Biochemist: The target is an HxlR-family transcriptional regulator from Nitrososphaera.

Target sequence: MERRVHMSIVLDKSSGGFAGATGIARVLGKKWALLILENISAREAARFDDLKRALEGISSTVLSERLKELEHESLVVKKIYKRPPKIEYKLSDSARELQSIMDEIGRWQVRWKREKNLLKGGEGKMQLL

Starting nanobody: QVQLVESGGGVVQPGRSLRLSCAASGFNLSRFDIGWYRQAPGKQRELVARIDRYTGTTNYADSVKGRFTISRDNSKNTMYLQMNSLKPEDTAVYYCAAELETLVGQTNSYWGQGTQVTVSS

This is the structural model for those sequences.
């Protein structure tokens, strides 16, 4: 499998992968993390089963682990209700700020893909214009 | 839980207008790419109009450009399709759709049940 394209500075031998970063990239670089945040953001009330269905191919164990990690990092808030019994997940205020940044990346991505397609049609190199 | 419900379909004469509405419940429509599709009898479902969630850019099928306008009202969690200068060829079941294409490329789609639009003399 091809590695994700990102400019990691140095790999930390003790953890491997996206290791060496102590900042948010260690959390967000894990498989499913960004997808979970996007799917929680898309719902008025995100339940575990809703997320599992939306994230095709995720196991219950992995989803549970990612949700716990995101909660630990204060990106997700777990709401527990008793009548009727249910658990809902919501974005924290910090994660909502992060989602705004992700939206900016999305807007850039649309331009980047369009520019890339024009360069292919004109036989130019990606990224030169 | 999550649901899209179309309304506003009907039978109209050629040259008239209709406005379709699609109300969303259970999710925040502003977080999705949104669009209208249609399916005429014996034909495949085709895209009519779409709004990109990141840029707000609209895209229309060539057959409806200049006649149809997609829009949304985030305060009502509702999208619309204004259909002007209707032709018999516009007769179809119209479906609204909300699509979440993530930055890693995974897409989830949610569909309404459809509303019939019939344009006939």
């Amino acid at each position: 499998m091809e590695r994700r394209v990102h400019m990691s500075i140095v790999l930390d031998k003790s953890s491997g992968g996206f290791a060496g970063a102590t900042g948010i990239a260690r959390v967000l670089g894990k498989k499913w993390a960004l997808l979970i945040l996007e799917n929680i953001s898309a719902r008025e009330a995100a339940r575990f089963d809703d997320l599992k269905r939306a994230l095709e191919g995720i196991s219950s164990t992995v989803l549970s682990e990612r949700l716990k990690e995101l909660e630990h990092e204060s990106l997700v808030v777990k709401k527990i209700y008793k009548r009727p019994p249910k658990i809902e997940y919501k974005l924290s205020d910090s994660a909502r700020e992060l989602q705004s940044i992700m939206d900016e990346i999305g807007r850039w991505q649309v331009r980047w893909k369009r520019e890339k397609n024009l360069l292919k049609g004109g036989e130019g190199k990606m990224q030169l214009l | 839980q999550v649901q899209l419900v179309e309304s506003g379909g009907g039978v109209v004469q050629p040259g008239r207008s209709l406005r379709l509405s699609c109300a969303a419940s259970g999710f925040n429509l502003s977080r999705f790419d949104i669009g209208w599709y249609r399916q005429a009898p014996g034909k495949q479902r085709e895209l009519v109009a779409r709004i990109d969630r990141y840029t707000g850019t609209t895209n229309y099928a060539d057959s409806v450009k200049g006649r149809f306008t997609i829009s949304r009202d985030n305060s009502k969690n509702t999208m619309y399709l204004q259909m002007n200068s209707l032709k018999p060829e516009d007769t179809a079941v119209y479906y609204c759709a909300a699509e979440l294409e993530t930055l890693v490329g995974q897409t989830n789609s949610y569909w309404g049940q459809g509303t019939q639009v019939t344009v006939s003399s």

Structural biologist: Every structure and binding effect we discuss is computed rather than measured.

Biochemist: Numbering sequentially along each chain, binder G26 in CDR1 shares a backbone hydrogen bond with target E44. Is binding worse or better with G26→H?

Structural biologist: Better, as predicted, so this becomes the parent sequence. Histidine keeps the same hydrogen bond and adds no clear contact, which leaves the gain unexplained.

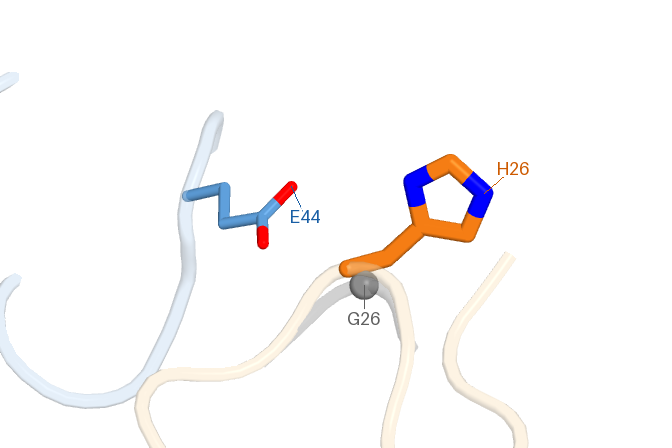
G26→H beside target E44, with the old side chain gray, the new one orange and target residues blue. Throughout, dashed lines are the polar contacts of just the one model drawn; the description keeps to bonds found in a majority of the models.

Biochemist: Y54 in CDR2 lies against target G106, R107 and V110, with a backbone hydrogen bond to R107. Is Y54→A an improvement over the parent sequence?

Structural biologist: No, it's a large predicted step backward. The nanobody can no longer be placed reliably. Alanine is probably too small to cover the helical surface under the ring.

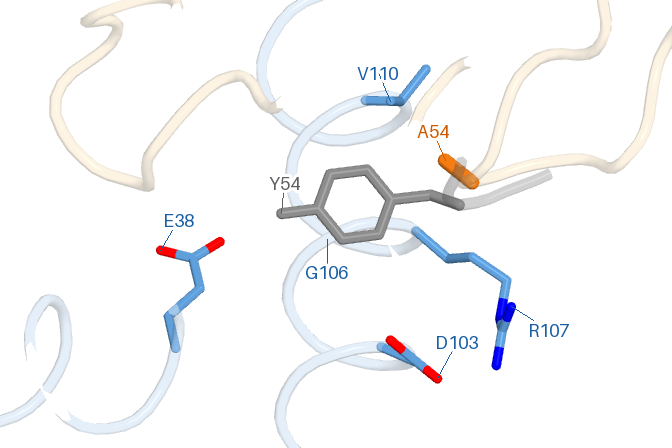
Y54→A with target E38, D103, G106, R107 and V110.

Biochemist: In CDR3, T102 touches target L35 and E38, while L103 touches target M102 and I105 and hydrogen-bonds through its backbone to E38. How does T102→E/L103→F affect recognition?

Structural biologist: Predicted recognition suffers. Both residues keep their packing partners, but that hydrogen bond goes, and the glutamate sits near negatively charged target E38. Repulsion or the bulkier ring could be responsible.

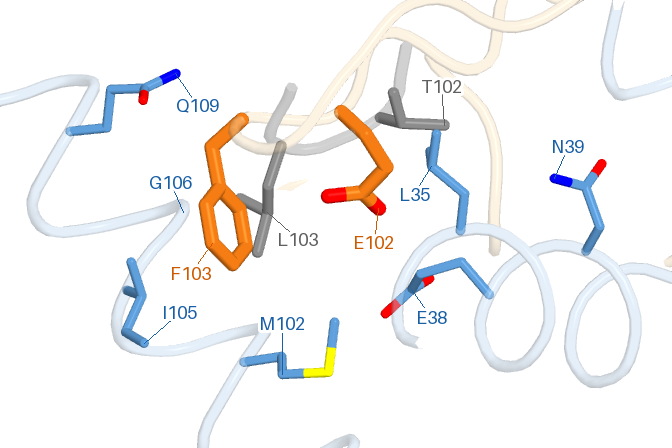
T102→E/L103→F with target L35, E38, M102 and I105.

Biochemist: L100 in CDR3 rests against target N39. Is binding worse or better with L100→I?

Structural biologist: Worse, in the model. Isoleucine only grazes target E38 and A42, and binder L103 loses its hydrogen bond. Branching closer to the backbone may keep the side chain from reaching N39.

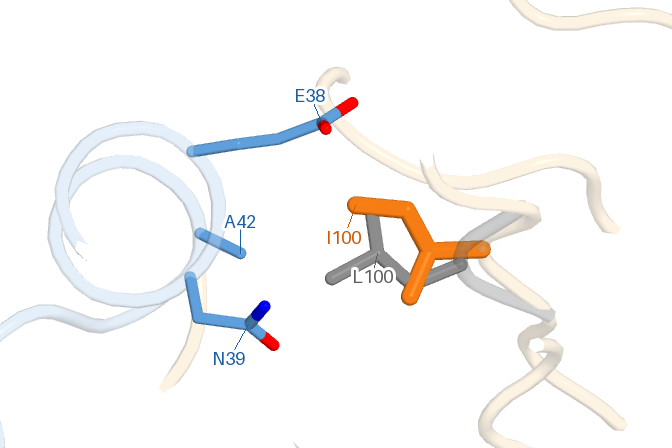
L100→I with target E38, N39 and A42.

Biochemist: F32 in CDR1 covers target A42. Does F32→I improve on the parent sequence?

Structural biologist: No, it's a predicted step backward. Isoleucine makes no lasting contact, and binder R31 also comes off A42. A shorter, branched side chain seems poorly shaped to cover that alanine's methyl group.

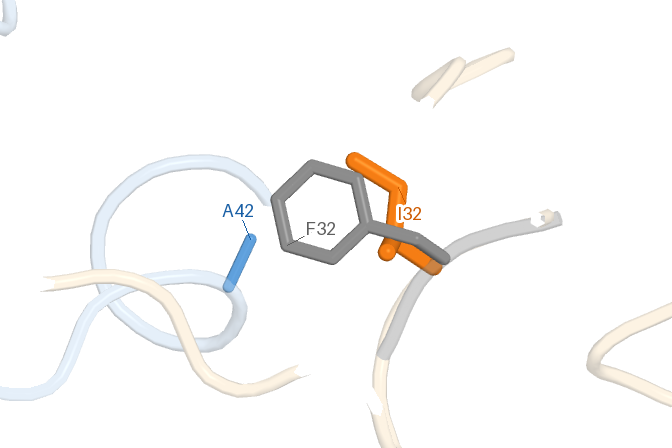
F32→I beside target A42.

Biochemist: Can you help me understand the effect of F32→M, which replaces that same ring over target A42?

Structural biologist: Predicted recognition looks essentially the same, and F32 stays. Methionine only brushes A42, but its longer, flexible chain may fill the space better than isoleucine. An aromatic ring appears optional here.

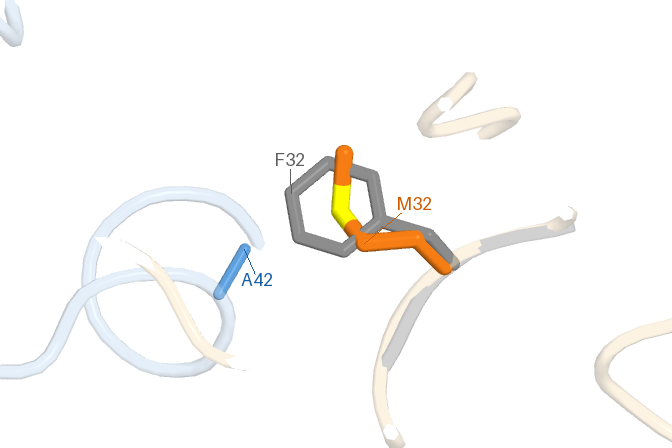
F32→M beside target A42.

Biochemist: Binder L103 has its backbone bond to target E38 and its side chain against M102 and I105. Is binding worse or better with L103→M?

Structural biologist: It's predicted to be worse. Methionine only skims those residues and target L35, and binder T102 loses its packing against E38. Leucine's compact shape probably matters as well as its hydrophobicity.

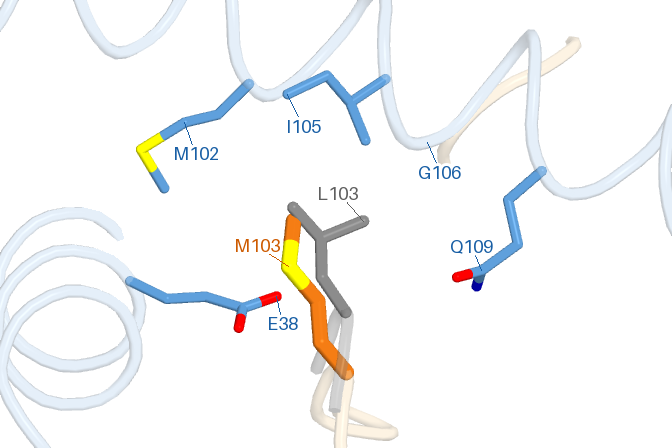
L103→M with target E38, M102, I105, G106 and Q109.

Biochemist: F27 in CDR1 lightly touches target A42, R43 and E44. Is the F27→K mutant an improvement?

Structural biologist: No, predicted binding is on par, so it isn't kept. Lysine brings a positive charge near target R43, and binder L103 loses its hydrogen bond. Gains elsewhere may compensate, including a salt bridge from binder R31 to target E38.

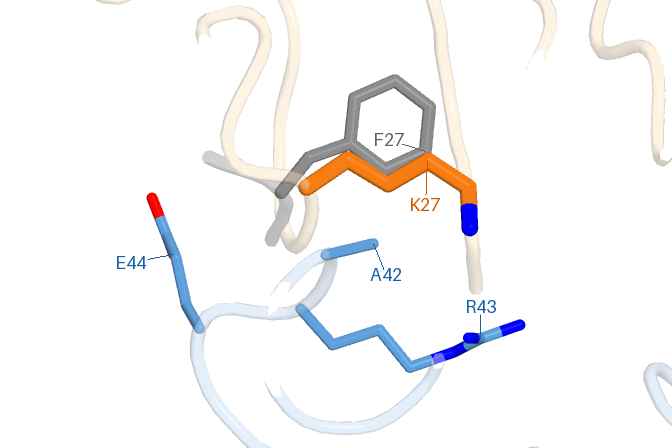
F27→K with target A42, R43 and E44.

Biochemist: G105 in CDR3 has no consistent contact with the target. What does G105→V do to recognition?

Structural biologist: Predicted recognition suffers badly. Valine finds no stable partner either, while nearby contacts rearrange and binder L103 loses its hydrogen bond. Glycine allows backbone angles that valine disfavors, so the loop's shape may depend on it.

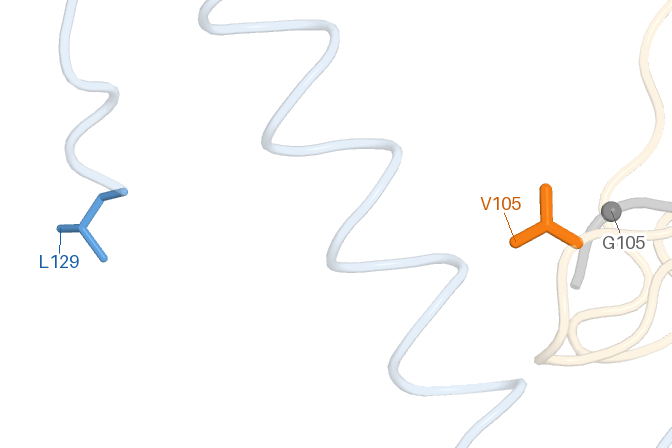
G105→V with target L129.

Biochemist: N28 in CDR1 hydrogen-bonds to the backbone of target S41, and both touches A42 and pairs with its backbone. Is binding worse or better with N28→I?

Structural biologist: Better, by prediction, and this becomes the parent sequence. Isoleucine gives up the S41 bond, keeps the backbone pairing and lies across target A42, R43 and E44. Broader packing plausibly outweighs the lost polar contact, since even charged residues offer nonpolar carbon along their side chains.

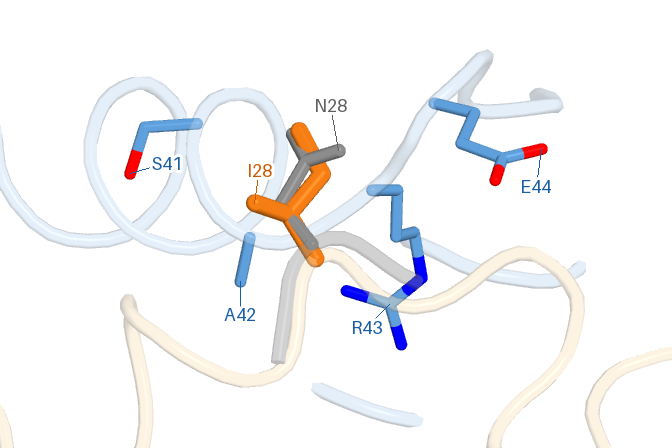
N28→I with target S41, A42, R43 and E44.

Biochemist: In CDR2, Y54 now covers target D103, G106, R107 and V110, and N59 grazes target L129. Does Y54→S/N59→M improve on the parent sequence?

Structural biologist: No, predicted binding takes a step backward. Serine retains only R107, and methionine has no settled contact. Losing the ring is the likely cause, given the alanine result, though the two mutations aren't separated.

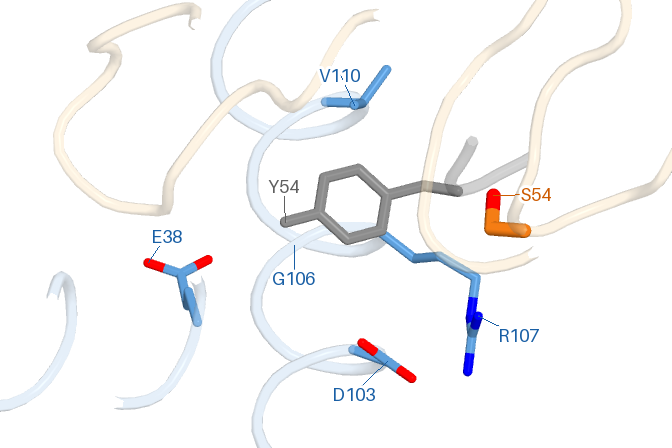
Y54→S with target E38, D103, G106, R107 and V110.

Biochemist: Binder R53 in CDR2 forms a salt bridge with target E38, and binder E101 in CDR3 forms one with target K113. How does R53→K/E101→N affect recognition?

Structural biologist: Predicted recognition improves, and both mutations enter the parent sequence. Neither new residue holds a steady target contact, while binder L100 gains packing against target A42. Salt bridges don't always repay the cost of stripping water from their charges, which may apply here, but neither mutation can take the credit alone.

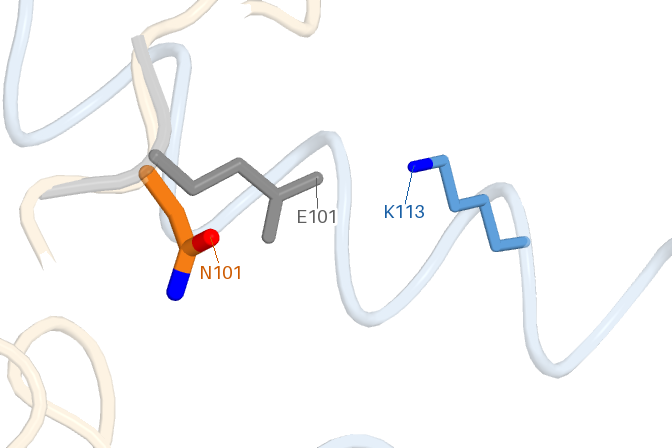
E101→N beside target K113.

Biochemist: Binder L100 now touches target N39 and A42, and binder L103 still engages target E38, M102 and I105. Is binding worse or better with L100→Q/L103→N?

Structural biologist: Worse, in the prediction. The nanobody shifts position, with glutamine only skimming target E38, N39 and A42, and asparagine lying against target W32. Polar amides probably substitute poorly for leucine packing at one or both sites.

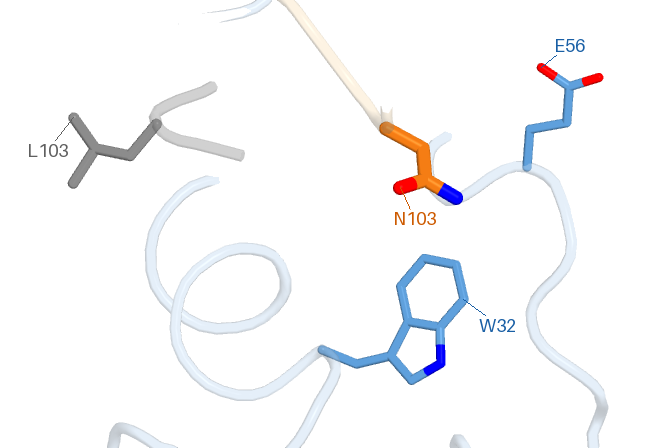
L103→N with target W32 and E56, the old binder overlaid on the new pose.

Biochemist: Binder F27 now leans on target R43. Is F27→V an improvement?

Structural biologist: No, it's computed to be on par, and F27 remains. Valine makes only glancing contact with target A42, R43 and E44. Together with the lysine result, this suggests that the ring contributes little.

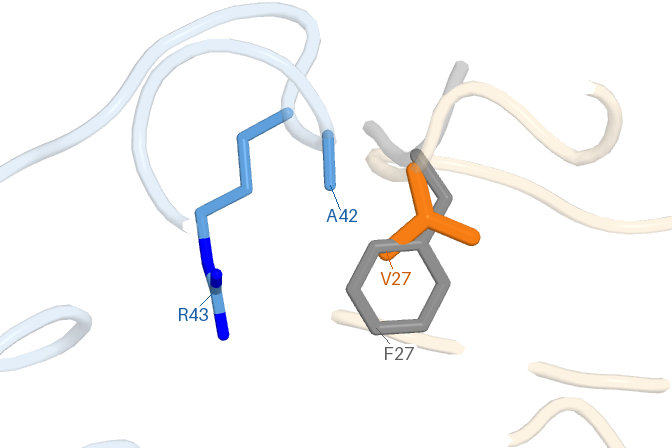
F27→V with target A42 and R43.

Biochemist: Binder H26 and I28 pair with the backbones of target E44 and A42 respectively, and I28 lies across A42 to E44. I wonder how H26→G/I28→F affects recognition.

Structural biologist: It looks essentially the same in the model, so the parent sequence stands. Both backbone bonds persist, and phenylalanine covers the same residues as isoleucine. Histidine may be dispensable by now, or the two mutations may offset each other.

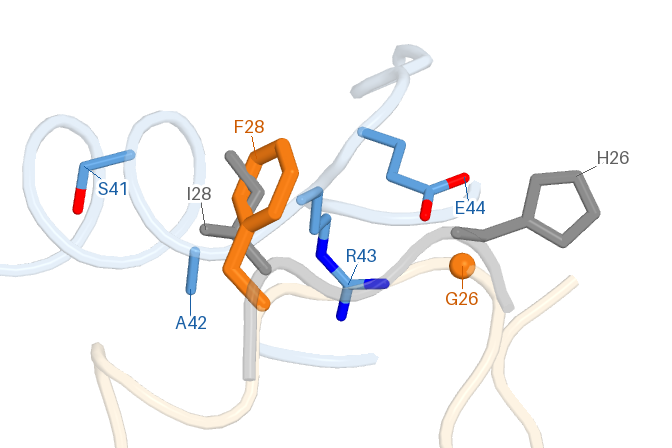
H26→G/I28→F with target S41, A42, R43 and E44.

Biochemist: R31 in CDR1 hydrogen-bonds to target S41, touches A42 and Q99, and forms a salt bridge with D103. Is binding worse or better with R31→N?

Structural biologist: It's predicted to be far worse. Asparagine manages only a hydrogen bond to the S41 backbone, and binder Y54 loses contact with target D103. Arginine's length and charge probably let it span two helices that asparagine cannot.

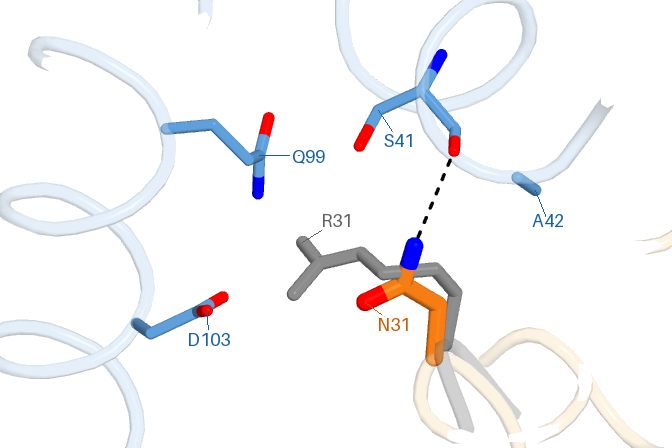
R31→N with target S41, A42, Q99 and D103.

Biochemist: Binder T102 sits against target L35 and E38. Is T102→E alone an improvement over the parent sequence?

Structural biologist: No, it's a modelled step backward. Glutamate keeps that packing and hydrogen-bonds to target N39, and binder K53 gains a salt bridge to target E38, but binder L103 loses its backbone bond there. A longer, acidic side chain beside E38 may cost more than the added contacts return.

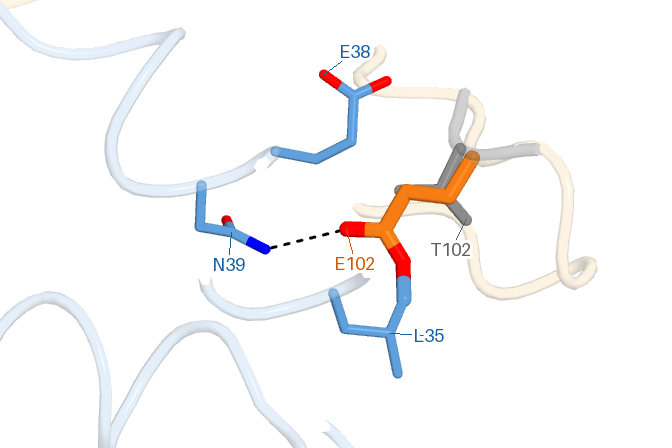
T102→E with target L35, E38 and N39.

Biochemist: D33 in CDR1 just brushes target L129. What is the effect of D33→T on recognition?

Structural biologist: Predicted recognition is essentially unchanged, and D33 stays. Threonine has no persistent target contact, so the position seems peripheral. Binder K53 gains a salt bridge to target E38 without evident benefit.

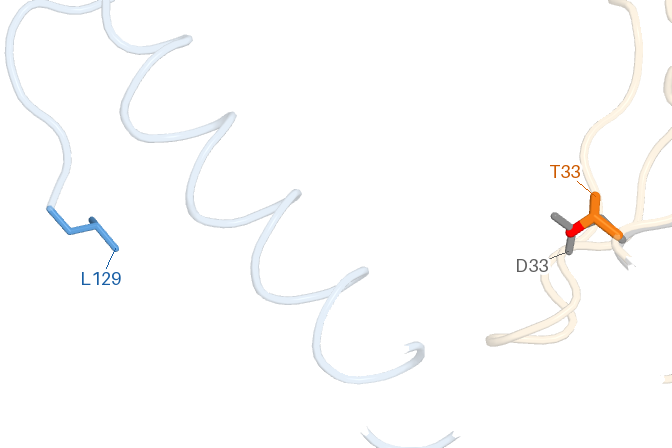
D33→T with target L129.

Biochemist: Which design comes out best overall?

Structural biologist: The one carrying G26→H/N28→I/R53→K/E101→N. It is predicted to bind far better than the starting nanobody, and its interface is modelled with confidence.

Final sequence: QVQLVESGGGVVQPGRSLRLSCAASHFILSRFDIGWYRQAPGKQRELVARIDKYTGTTNYADSVKGRFTISRDNSKNTMYLQMNSLKPEDTAVYYCAAELNTLVGQTNSYWGQGTQVTVSS

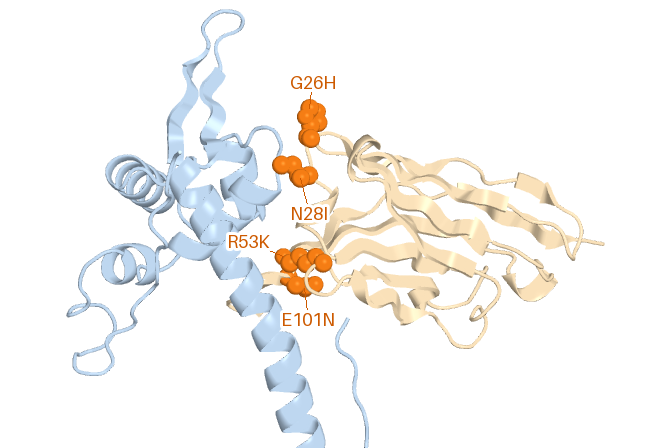
The final complex, with the target pale blue, the binder pale orange and side chains that differ from the start as orange spheres.

Biochemist: So what does this target want from a binder?

Structural biologist: The predictions favor a long, positive side chain at binder position 31, reaching from target S41 to D103, and a broad ring like tyrosine at 54, covering the target helix from D103 to V110. Shrinking either one alone is very costly.

In CDR3, they favor leucine at 100 against target N39 and A42, threonine at 102 against target L35 and E38, and leucine at 103 against target M102 and I105. Binder G105 is worth keeping too, probably for the loop's shape.

In CDR1, they favor backbone pairing with target A42 and E44, plus a hydrophobic side chain at binder position 28. Histidine at 26 helps initially, for unclear reasons. Phenylalanine or methionine suits position 32, while 27 and 33 tolerate the substitutions tried.

They argue against glutamate at binder position 102, isoleucine at 32 or 100, methionine at 103, valine at 105, and making both CDR3 leucines polar. Salt bridges need judging individually: R31 appears central, yet giving up the bridges at binder positions 53 and 101 together improves predicted binding.